Student: The target is a pectinesterase inhibitor domain-containing protein from rosids, possibly just one domain of it: MRSKIFTFLLLSLVFPHYMFHQPLIFVNGDMKLIQETCKNTKYYDLCVSSLKTNATSTKTDTKGLALIMIGVGMANATATSSYLSSQLLSTAPNDPTMKKVLRECADKYGYAANALQDSVQDLATESYDYAYMHVMGASDYPNACRNAFRRYPGLAYPSELARREDGLKHICDVVLGMIDHLGL

The starting binder is a nanobody: QVQLVESGGGLVQAGGSLRLSCAASGSTFGISTMGWYRQAPGKQRELVAVIDRDGKTLYADSVEGRSTISSDNAKNTVYLQLSSLKPEDTAVYYCNAVVRRRGGRRGYVEYWGQGTQVTVSS

Structure prediction before any mutation:
Amino acid sequence: MRSKIFTFLLLSLVFPHYMFHQPLIFVNGDMKLIQETCKNTKYYDLCVSSLKTNATSTKTDTKGLALIMIGVGMANATATSSYLSSQLLSTAPNDPTMKKVLRECADKYGYAANALQDSVQDLATESYDYAYMHVMGASDYPNACRNAFRRYPGLAYPSELARREDGLKHICDVVLGMIDHLGL
Amino acid sequence: QVQLVESGGGLVQAGGSLRLSCAASGSTFGISTMGWYRQAPGKQRELVAVIDRDGKTLYADSVEGRSTISSDNAKNTVYLQLSSLKPEDTAVYYCNAVVRRRGGRRGYVEYWGQGTQVTVSS
């Protein structure tokens, strides 16, 4: 399918350098591309709504859409790390166990953001297997935070943190679905 | 399909070492990464280490400096050397393989082993 498009462009044989000006087929990012890309992900509505908040989503290709979505994940992970740090600072001085777990969790969400940042570099070098691996890793760091809470039966896992955990995992699942189709 | 078989688990004292092995068989041509995850009772599964076919690695912070993942691509086998083991490392360790499919099929598929128990006594 893709080779027929490129072959058609080559077969026109009207000034070969002129063939590079077929922008509408190669300039992806309109709502059609967004919708087609998101159909391949686990969370269609999340995918579409997230991409629509970025004006460049209608001006880019499938790799660009994946990069935008990775950026959404990085922002979510960073914001969650900041949320955890603020909870650490507001925790009473006589609750050292909660402080320790909150610090560990802030670090885990920082590591998630770093793994997502590594996937950006992977996509830039077309290292799709590495990108997939790093996004899987980013999706897994929230589990380590939850397990840190479970280490101490008296600690309740905050509902706001559960919501943020689900959010990041869903974003990562969307990214994994996008990477599935890159390089085909 | 890909089948994964873990081995090397067991009981070890704190401070000790173990080497886990995972052999992949079946349709292994498209394996892009192999790795290790662990799950203790009542906890969620978490990453330990992953390696790709070029030898690039990703380690969880909890095992960095205490673990080494390596591979023998000719045997489709991945190894996890764990040292300075702590009671917190007690878990079932699962092998994972990610396979990149080509052609008209979907891109990536994950396969999991049945797990091998690691128990670290104090």

What site does it cover?

Tutor: A mostly helical surface, where the target's Tyr130, Tyr132, Met133 and Met136 offer nonpolar packing alongside the acidic Asp129, Asp140 and Asp180. All the structures and binding outcomes here are computed, not measured.

Student: With the starting nanobody as the baseline, is binding lost with Ser32→Asn/Arg100→Gln?

Tutor: Yes, predicted binding declines sharply. In the baseline, Ser32 in the binder's CDR1 loop rests against the target's Asp129, and Arg100 in CDR3 grazes Asp129, Gly183 and Leu184. The variant has no reliable pose, and those light contacts don't explain so large a loss.

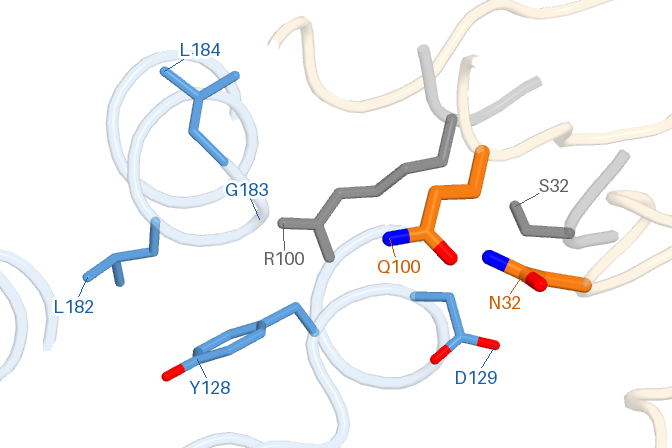
Ser32→Asn/Arg100→Gln near target Asp129 and Leu184, with old side chains gray, new ones orange and target residues blue. The close-ups each come from a single predicted structure, whose polar contacts are dashed; the text follows the consensus of the predictions, so the two can differ.

Student: What does Thr33→Ile/Leu58→Ile/Tyr108→Arg/Glu110→Gly do to affinity for the target?

Tutor: Raises it, in the prediction, so this becomes the baseline. In CDR3, Tyr108 hydrogen-bonds to the target's Asp129. In a shifted pose, Arg108 makes a salt bridge there, keeps the packing against Tyr132, and hydrogen-bonds to the backbone of Ile179, Asp180 and Leu182. A long, positive side chain with several donors plausibly suits this acidic patch.

The binder's Ile33 reaches Asp129 and Tyr130 as well as the Met133 that threonine touches. Position 58, in CDR2, moves from Met133 to Tyr130, and Gly110 gives up only faint contacts. No single mutation can take the credit.

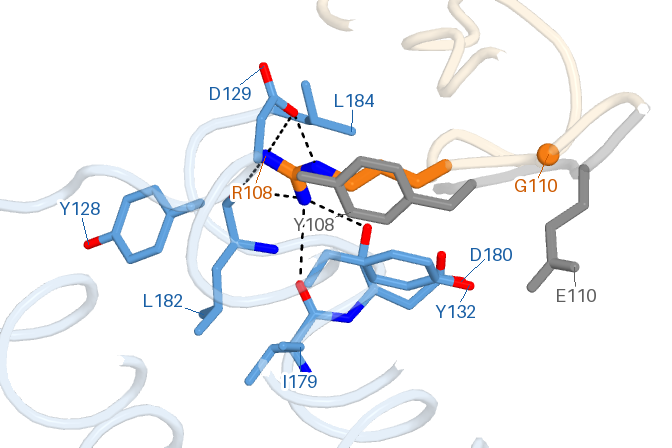
Tyr108→Arg/Glu110→Gly with target Asp129, Tyr132, Ile179, Asp180 and Leu182.

Student: Is binding better after Ile33→Asn/Val98→Thr/Arg106→Ile/Arg108→Leu, or not?

Tutor: Not. It's predicted to be far worse, with no dependable pose. Leucine cannot reproduce Arg108's salt bridge to the target's Asp129, and the binder's Ile33 and Val98, both against Met133, turn polar. Arg106 bonds to His181 through its backbone, so its replacement is harder to judge.

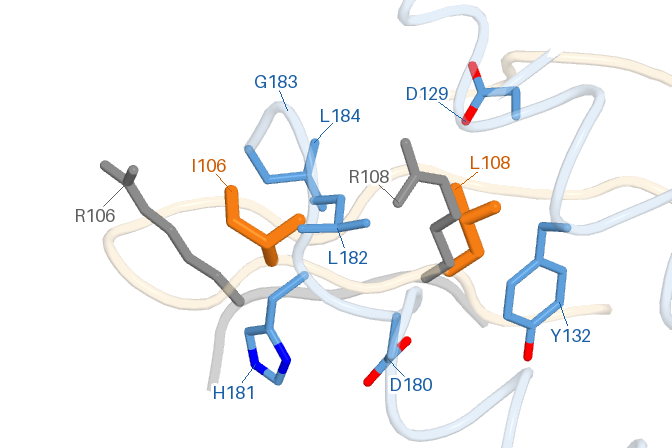
Arg106→Ile/Arg108→Leu laid onto the baseline pose, near target Asp129, Asp180 and His181.

Student: Describe the binding consequence of Ile58→Leu/Arg108→Tyr.

Tutor: Decline, and a large predicted one. These reversions replace the isoleucine on the target's Tyr130 and the arginine paired with Asp129, and no convincing complex emerges. Both residues allow a pose in the starting nanobody, so their effect seems to depend on the surrounding sequence.

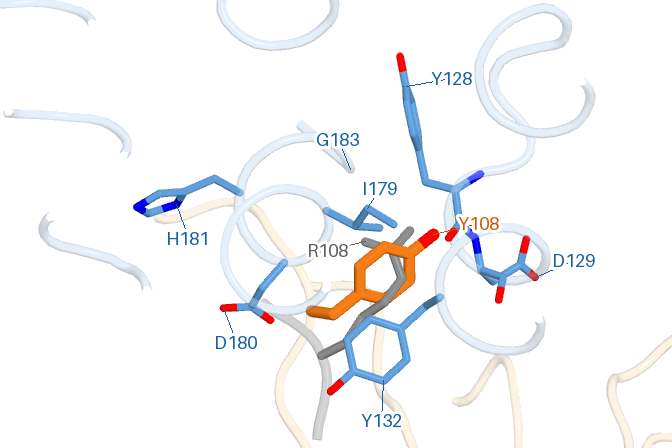
Arg108→Tyr with target Asp129, Tyr132 and Asp180.

Student: Is binding lost with Ser32→Leu/Val99→Thr?

Tutor: No, a large gain is predicted, and this is the new baseline. Binder position 32 trades a hydrogen bond to the target's Asp129 for packing against Leu184, while position 99 has no steady contact before or after. The pose shifts, bringing the binder's Ile33 onto Tyr132 and its framework Gln44 onto Arg146, though Arg100 loses a salt bridge to Asp129. Burying leucine against leucine is a plausible benefit, but Thr99 could contribute indirectly.

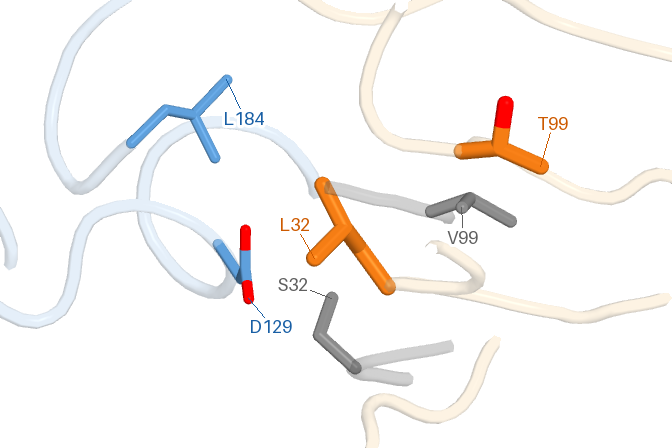
Ser32→Leu/Val99→Thr with target Asp129 and Leu184.

Student: What does Leu32→Phe/Lys56→Val do to affinity?

Tutor: Reduces it greatly in the model, leaving no trustworthy pose. Lys56 in CDR2 hydrogen-bonds to the target's Ser127 and lies along Tyr130, and valine has neither its reach nor its amino group. Phenylalanine may also fit less well against Leu184.

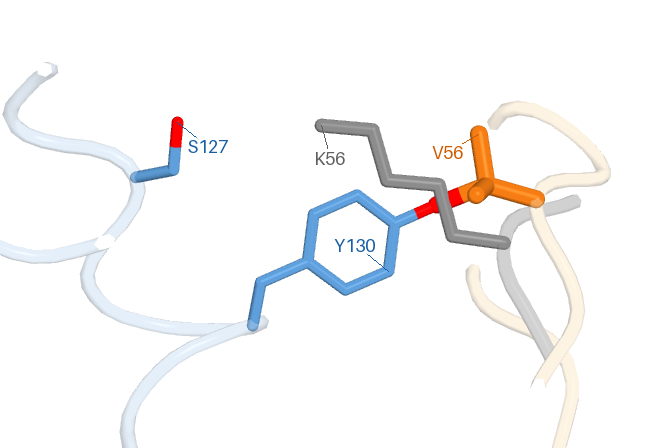
Lys56→Val with target Ser127 and Tyr130.

Student: Is binding better after Asp52→Lys/Ile58→Met/Tyr59→Asp/Arg100→Val, or not?

Tutor: Not. It's computed to be much worse. The binder's Ile58 nestles against the target's Tyr130, Met133 and His134, whereas Met58 holds no steady contact. Position 52 moves from Met133 to Tyr130, Asp59 loses a faint touch on Tyr141, and Val100 still meets Leu184. Disturbed CDR2 packing is a likely cause.

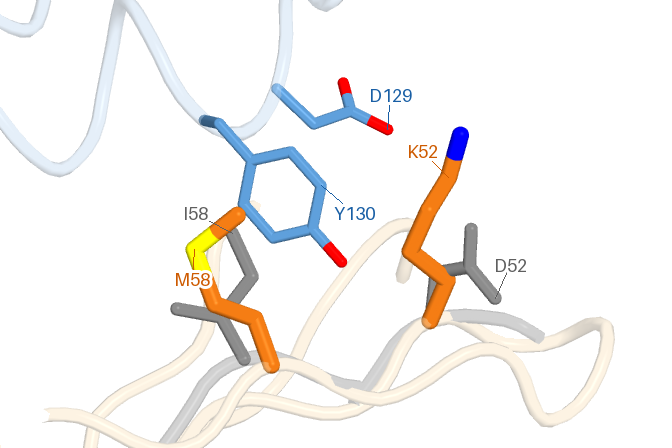
Asp52→Lys/Ile58→Met near target Asp129 and Tyr130, with the old binder laid onto the new pose.

Student: Give me a verdict on binding with Leu32→Tyr/Ile51→Met/Lys56→Trp/Arg105→Val.

Tutor: Decline. The predicted drop is steep, and the binder cannot be placed reliably. Its Ile51 and Arg105 only brush the target in the baseline, so suspicion falls more on the bulky rings replacing Leu32, against Leu184, and Lys56, against Ser127 and Tyr130.

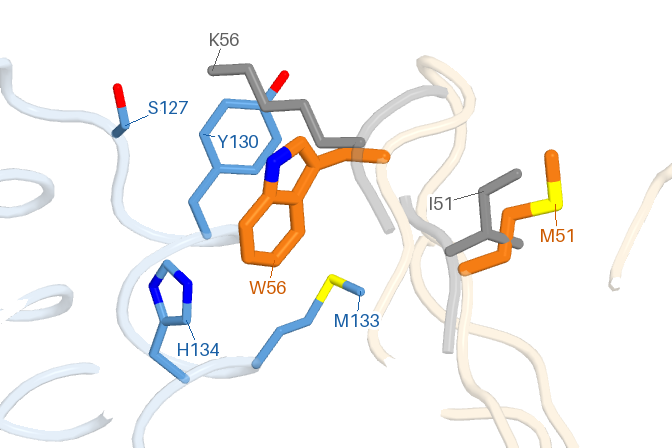
Ile51→Met/Lys56→Trp with target Ser127, Tyr130 and Met133.

Student: Is binding lost with Lys56→Ile/Arg106→Trp?

Tutor: Yes, modelled binding falls a long way. Ile56 loses lysine's contacts with the target's Ser127 and Tyr130. In CDR3, Arg106's hydrogen bond to the Leu184 backbone gives way to a tryptophan that merely skims His181, and the pose shifts. Here, greasier side chains give up polar contacts and gain little packing of their own.

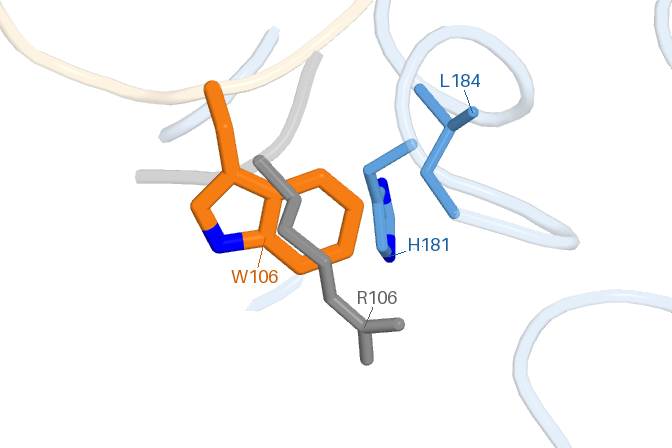
Arg106→Trp with target His181 and Leu184.

Student: A basic question: what does Arg105→Asn/Arg106→Asn do to affinity?

Tutor: Reduces it substantially, by prediction. Position 105 loses its light touch on the target's Asn40, and Asn106 doesn't keep the hydrogen bond to the Leu184 backbone. Asparagine is polar but short and neutral, which suggests that this stretch of CDR3 needs reach, positive charge or both.

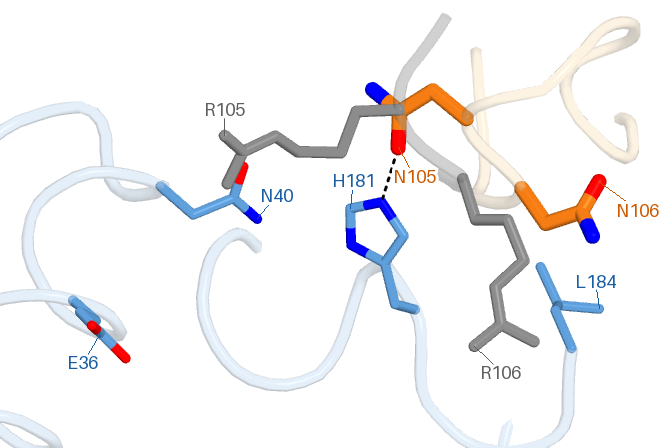
Arg105→Asn/Arg106→Asn with target Glu36, Asn40, His181 and Leu184.

Student: Is binding better after Ile33→Asn/Arg100→Glu, or not?

Tutor: Not. It's expected to be far worse, and the pose is unresolved. Asparagine is a poor substitute for Ile33's nonpolar surface against the target's Tyr132 and Met133. Replacing Arg100, which rests on Leu184, with glutamate also brings negative charge toward an acidic region. Either could hurt.

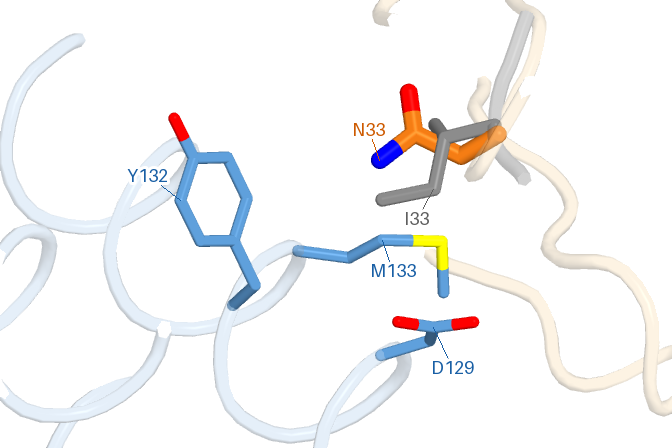
Ile33→Asn with target Asp129, Tyr132 and Met133.

Student: Sum up the binding consequence of Ile58→Phe/Gly107→Phe.

Tutor: Decline, predicted to be severe. Phe58 keeps the target's His134 but loses Tyr130 and Met133. Phe107 gains packing against Asp180, His181 and Leu184, yet the binder's Arg101 loses its salt bridge to Asp180, and Arg106 its bond to Leu184. New contacts may not repay the ones they displace.

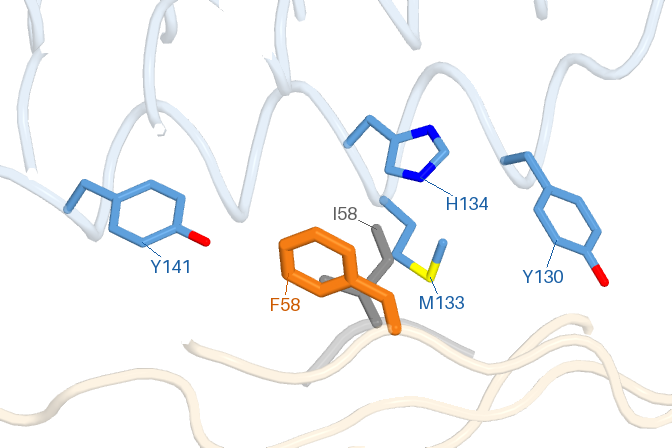
Ile58→Phe with target Tyr130, Met133 and His134.

Student: Is binding lost with Leu32→Ser/Ile58→Leu?

Tutor: Yes, predicted binding drops heavily. Ser32 regains its hydrogen bond to the target's Asp129 but leaves Leu184, and the bonds from the binder's Arg101 and Arg106 disappear again. Leu58 keeps Met133 and His134 but misses Tyr130, so even the position of a side chain's branch may matter.

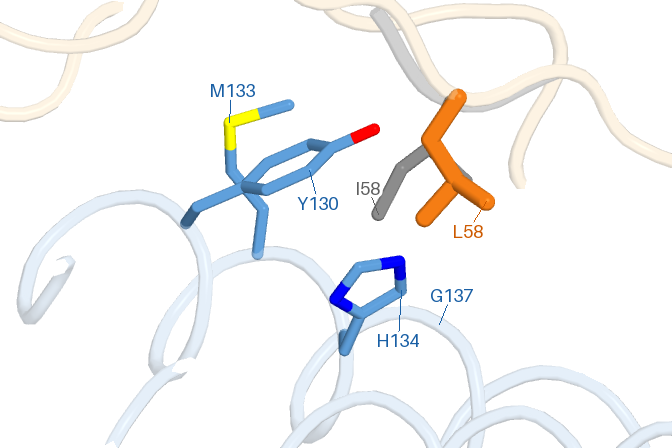
Ile58→Leu with target Tyr130, Met133 and His134.

Student: What does Leu32→Tyr/Thr57→Met do to affinity?

Tutor: Reduces it markedly in the model. Tyr32 still lies against the target's Leu184, but position 57 in CDR2 loses its backbone hydrogen bond to Tyr130. Framework backbone bonds from Arg45 to Asn143 and from Leu47 to Asp140 also go, suggesting that the larger side chains disturb how the binder sits.

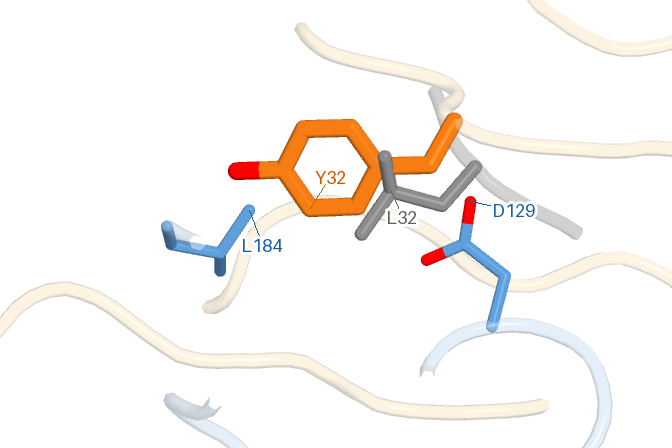
Leu32→Tyr with target Asp129 and Leu184.

Student: Is binding better after Val50→Asp/Tyr59→Trp, or not?

Tutor: Not. It's predicted to be worse. Val50 in CDR2 touches the target's Met133, whereas Asp50 meets Tyr130 instead. Trp59 loses a marginal contact with Tyr141, and framework Gly42 its bond to Arg150. A charge is probably unwelcome in place of that nonpolar packing.

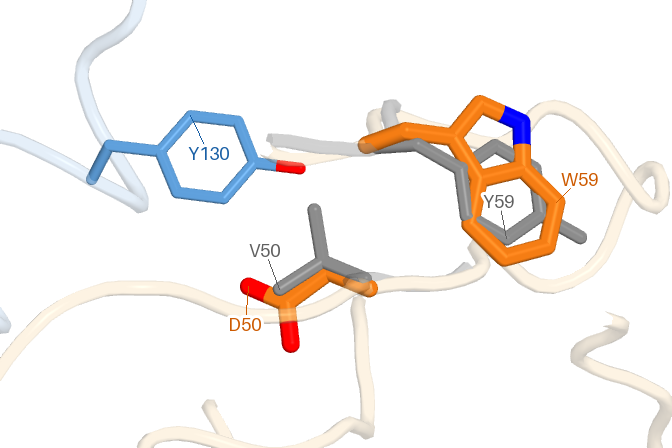
Val50→Asp/Tyr59→Trp near target Tyr130, with the old binder laid onto the new pose.

Student: What happens to binding with Asn96→Phe/Val98→Phe/Arg106→Trp/Arg108→Phe?

Tutor: Decline. The computed loss is large, with no credible pose. Aromatic rings cannot replace Arg108's salt bridge to the target's Asp129 and are unlikely to match either arginine's hydrogen bonding. Those at binder positions 96 and 98 might also crowd Met136.

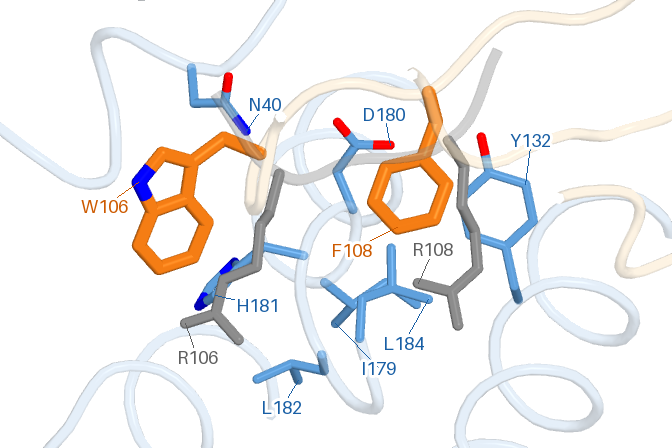
Arg106→Trp/Arg108→Phe laid onto the baseline pose, near target Tyr132, Asp180 and Leu184.

Student: Is binding lost with Thr28→Asp/Val98→Ile?

Tutor: No, it's predicted to improve, and this becomes the baseline. Position 28 in CDR1 has no steady target contact either way. In CDR3, Val98 sits against the target's Met136, while Ile98 only grazes Tyr132. These contacts don't explain the gain.

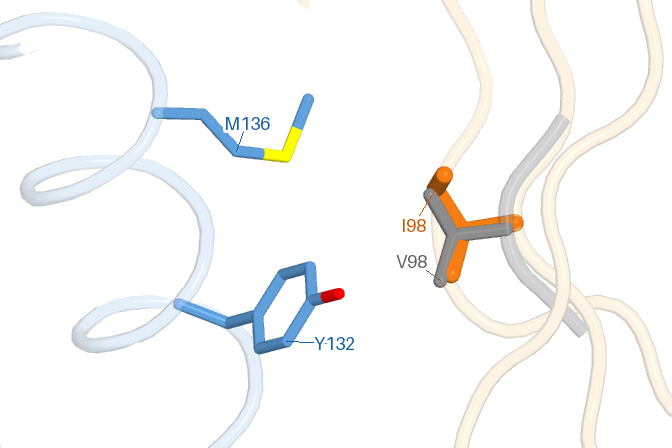
Val98→Ile with target Tyr132 and Met136.

Student: What does Ile58→Val/Arg108→Ile do to affinity?

Tutor: Reduces it sharply, by prediction, and no reliable pose remains. Valine shortens the side chain that spans the target's Tyr130, Met133 and His134. Isoleucine lacks the charge and donors that Arg108 offers Asp129 and the backbone around Asp180. Both losses could contribute.

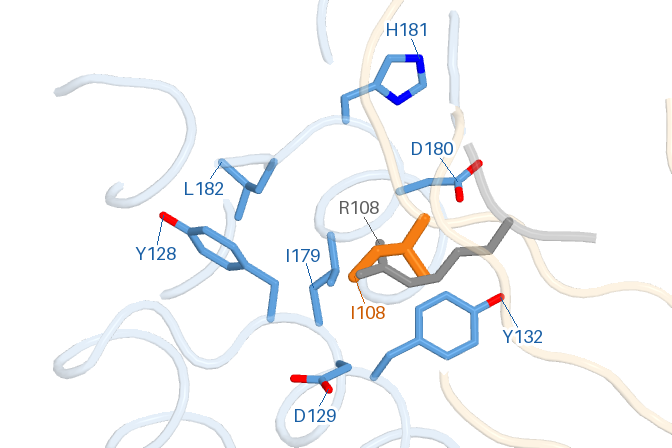
Arg108→Ile with target Asp129, Tyr132, Ile179 and Asp180.

Student: Which design comes out best overall?

Tutor: The one carrying Thr28→Asp/Ser32→Leu/Thr33→Ile/Leu58→Ile/Val98→Ile/Val99→Thr/Tyr108→Arg/Glu110→Gly. Its interface is confidently modelled, and its predicted binding is far better than the starting nanobody's. Its sequence is: QVQLVESGGGLVQAGGSLRLSCAASGSDFGILIMGWYRQAPGKQRELVAVIDRDGKTIYADSVEGRSTISSDNAKNTVYLQLSSLKPEDTAVYYCNAITRRRGGRRGRVGYWGQGTQVTVSS

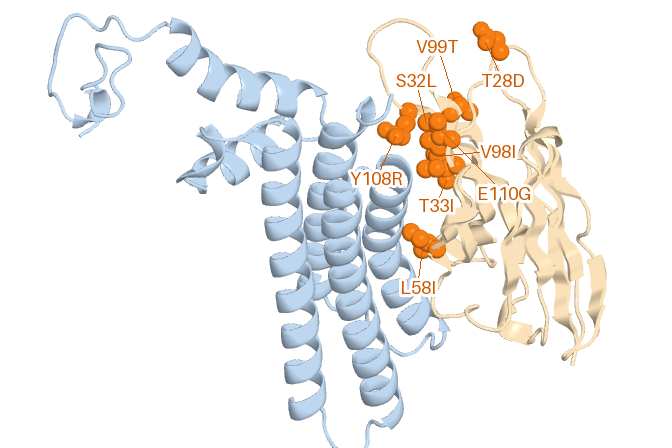
The final complex, with the target pale blue, the binder pale orange and side chains that differ from the start as orange spheres.

Student: What does this target want from a binder?

Tutor: The predictions favor long, positive side chains in CDR3, facing the target's Asp129, Asp180 and the backbone at the end of its chain. The binder's Arg108 is central, supported by Arg101, Arg105 and Arg106.

They also favor medium-sized aliphatic residues on the binder: Leu32 against Leu184, Ile33 against Tyr132 and Met133, Val50 against Met133, and Ile58 across Tyr130, Met133 and His134. Beside these, the binder's Lys56 supplies both packing and a hydrogen bond, while its unchanged framework holds the target from Asp140 to Arg150.

Because the mutations come in groups, each preference is an inference. With that limit, the predictions argue against removing the CDR3 arginines, making positions 33 or 50 polar, making 56 hydrophobic, or putting aromatic rings at 32 or 58.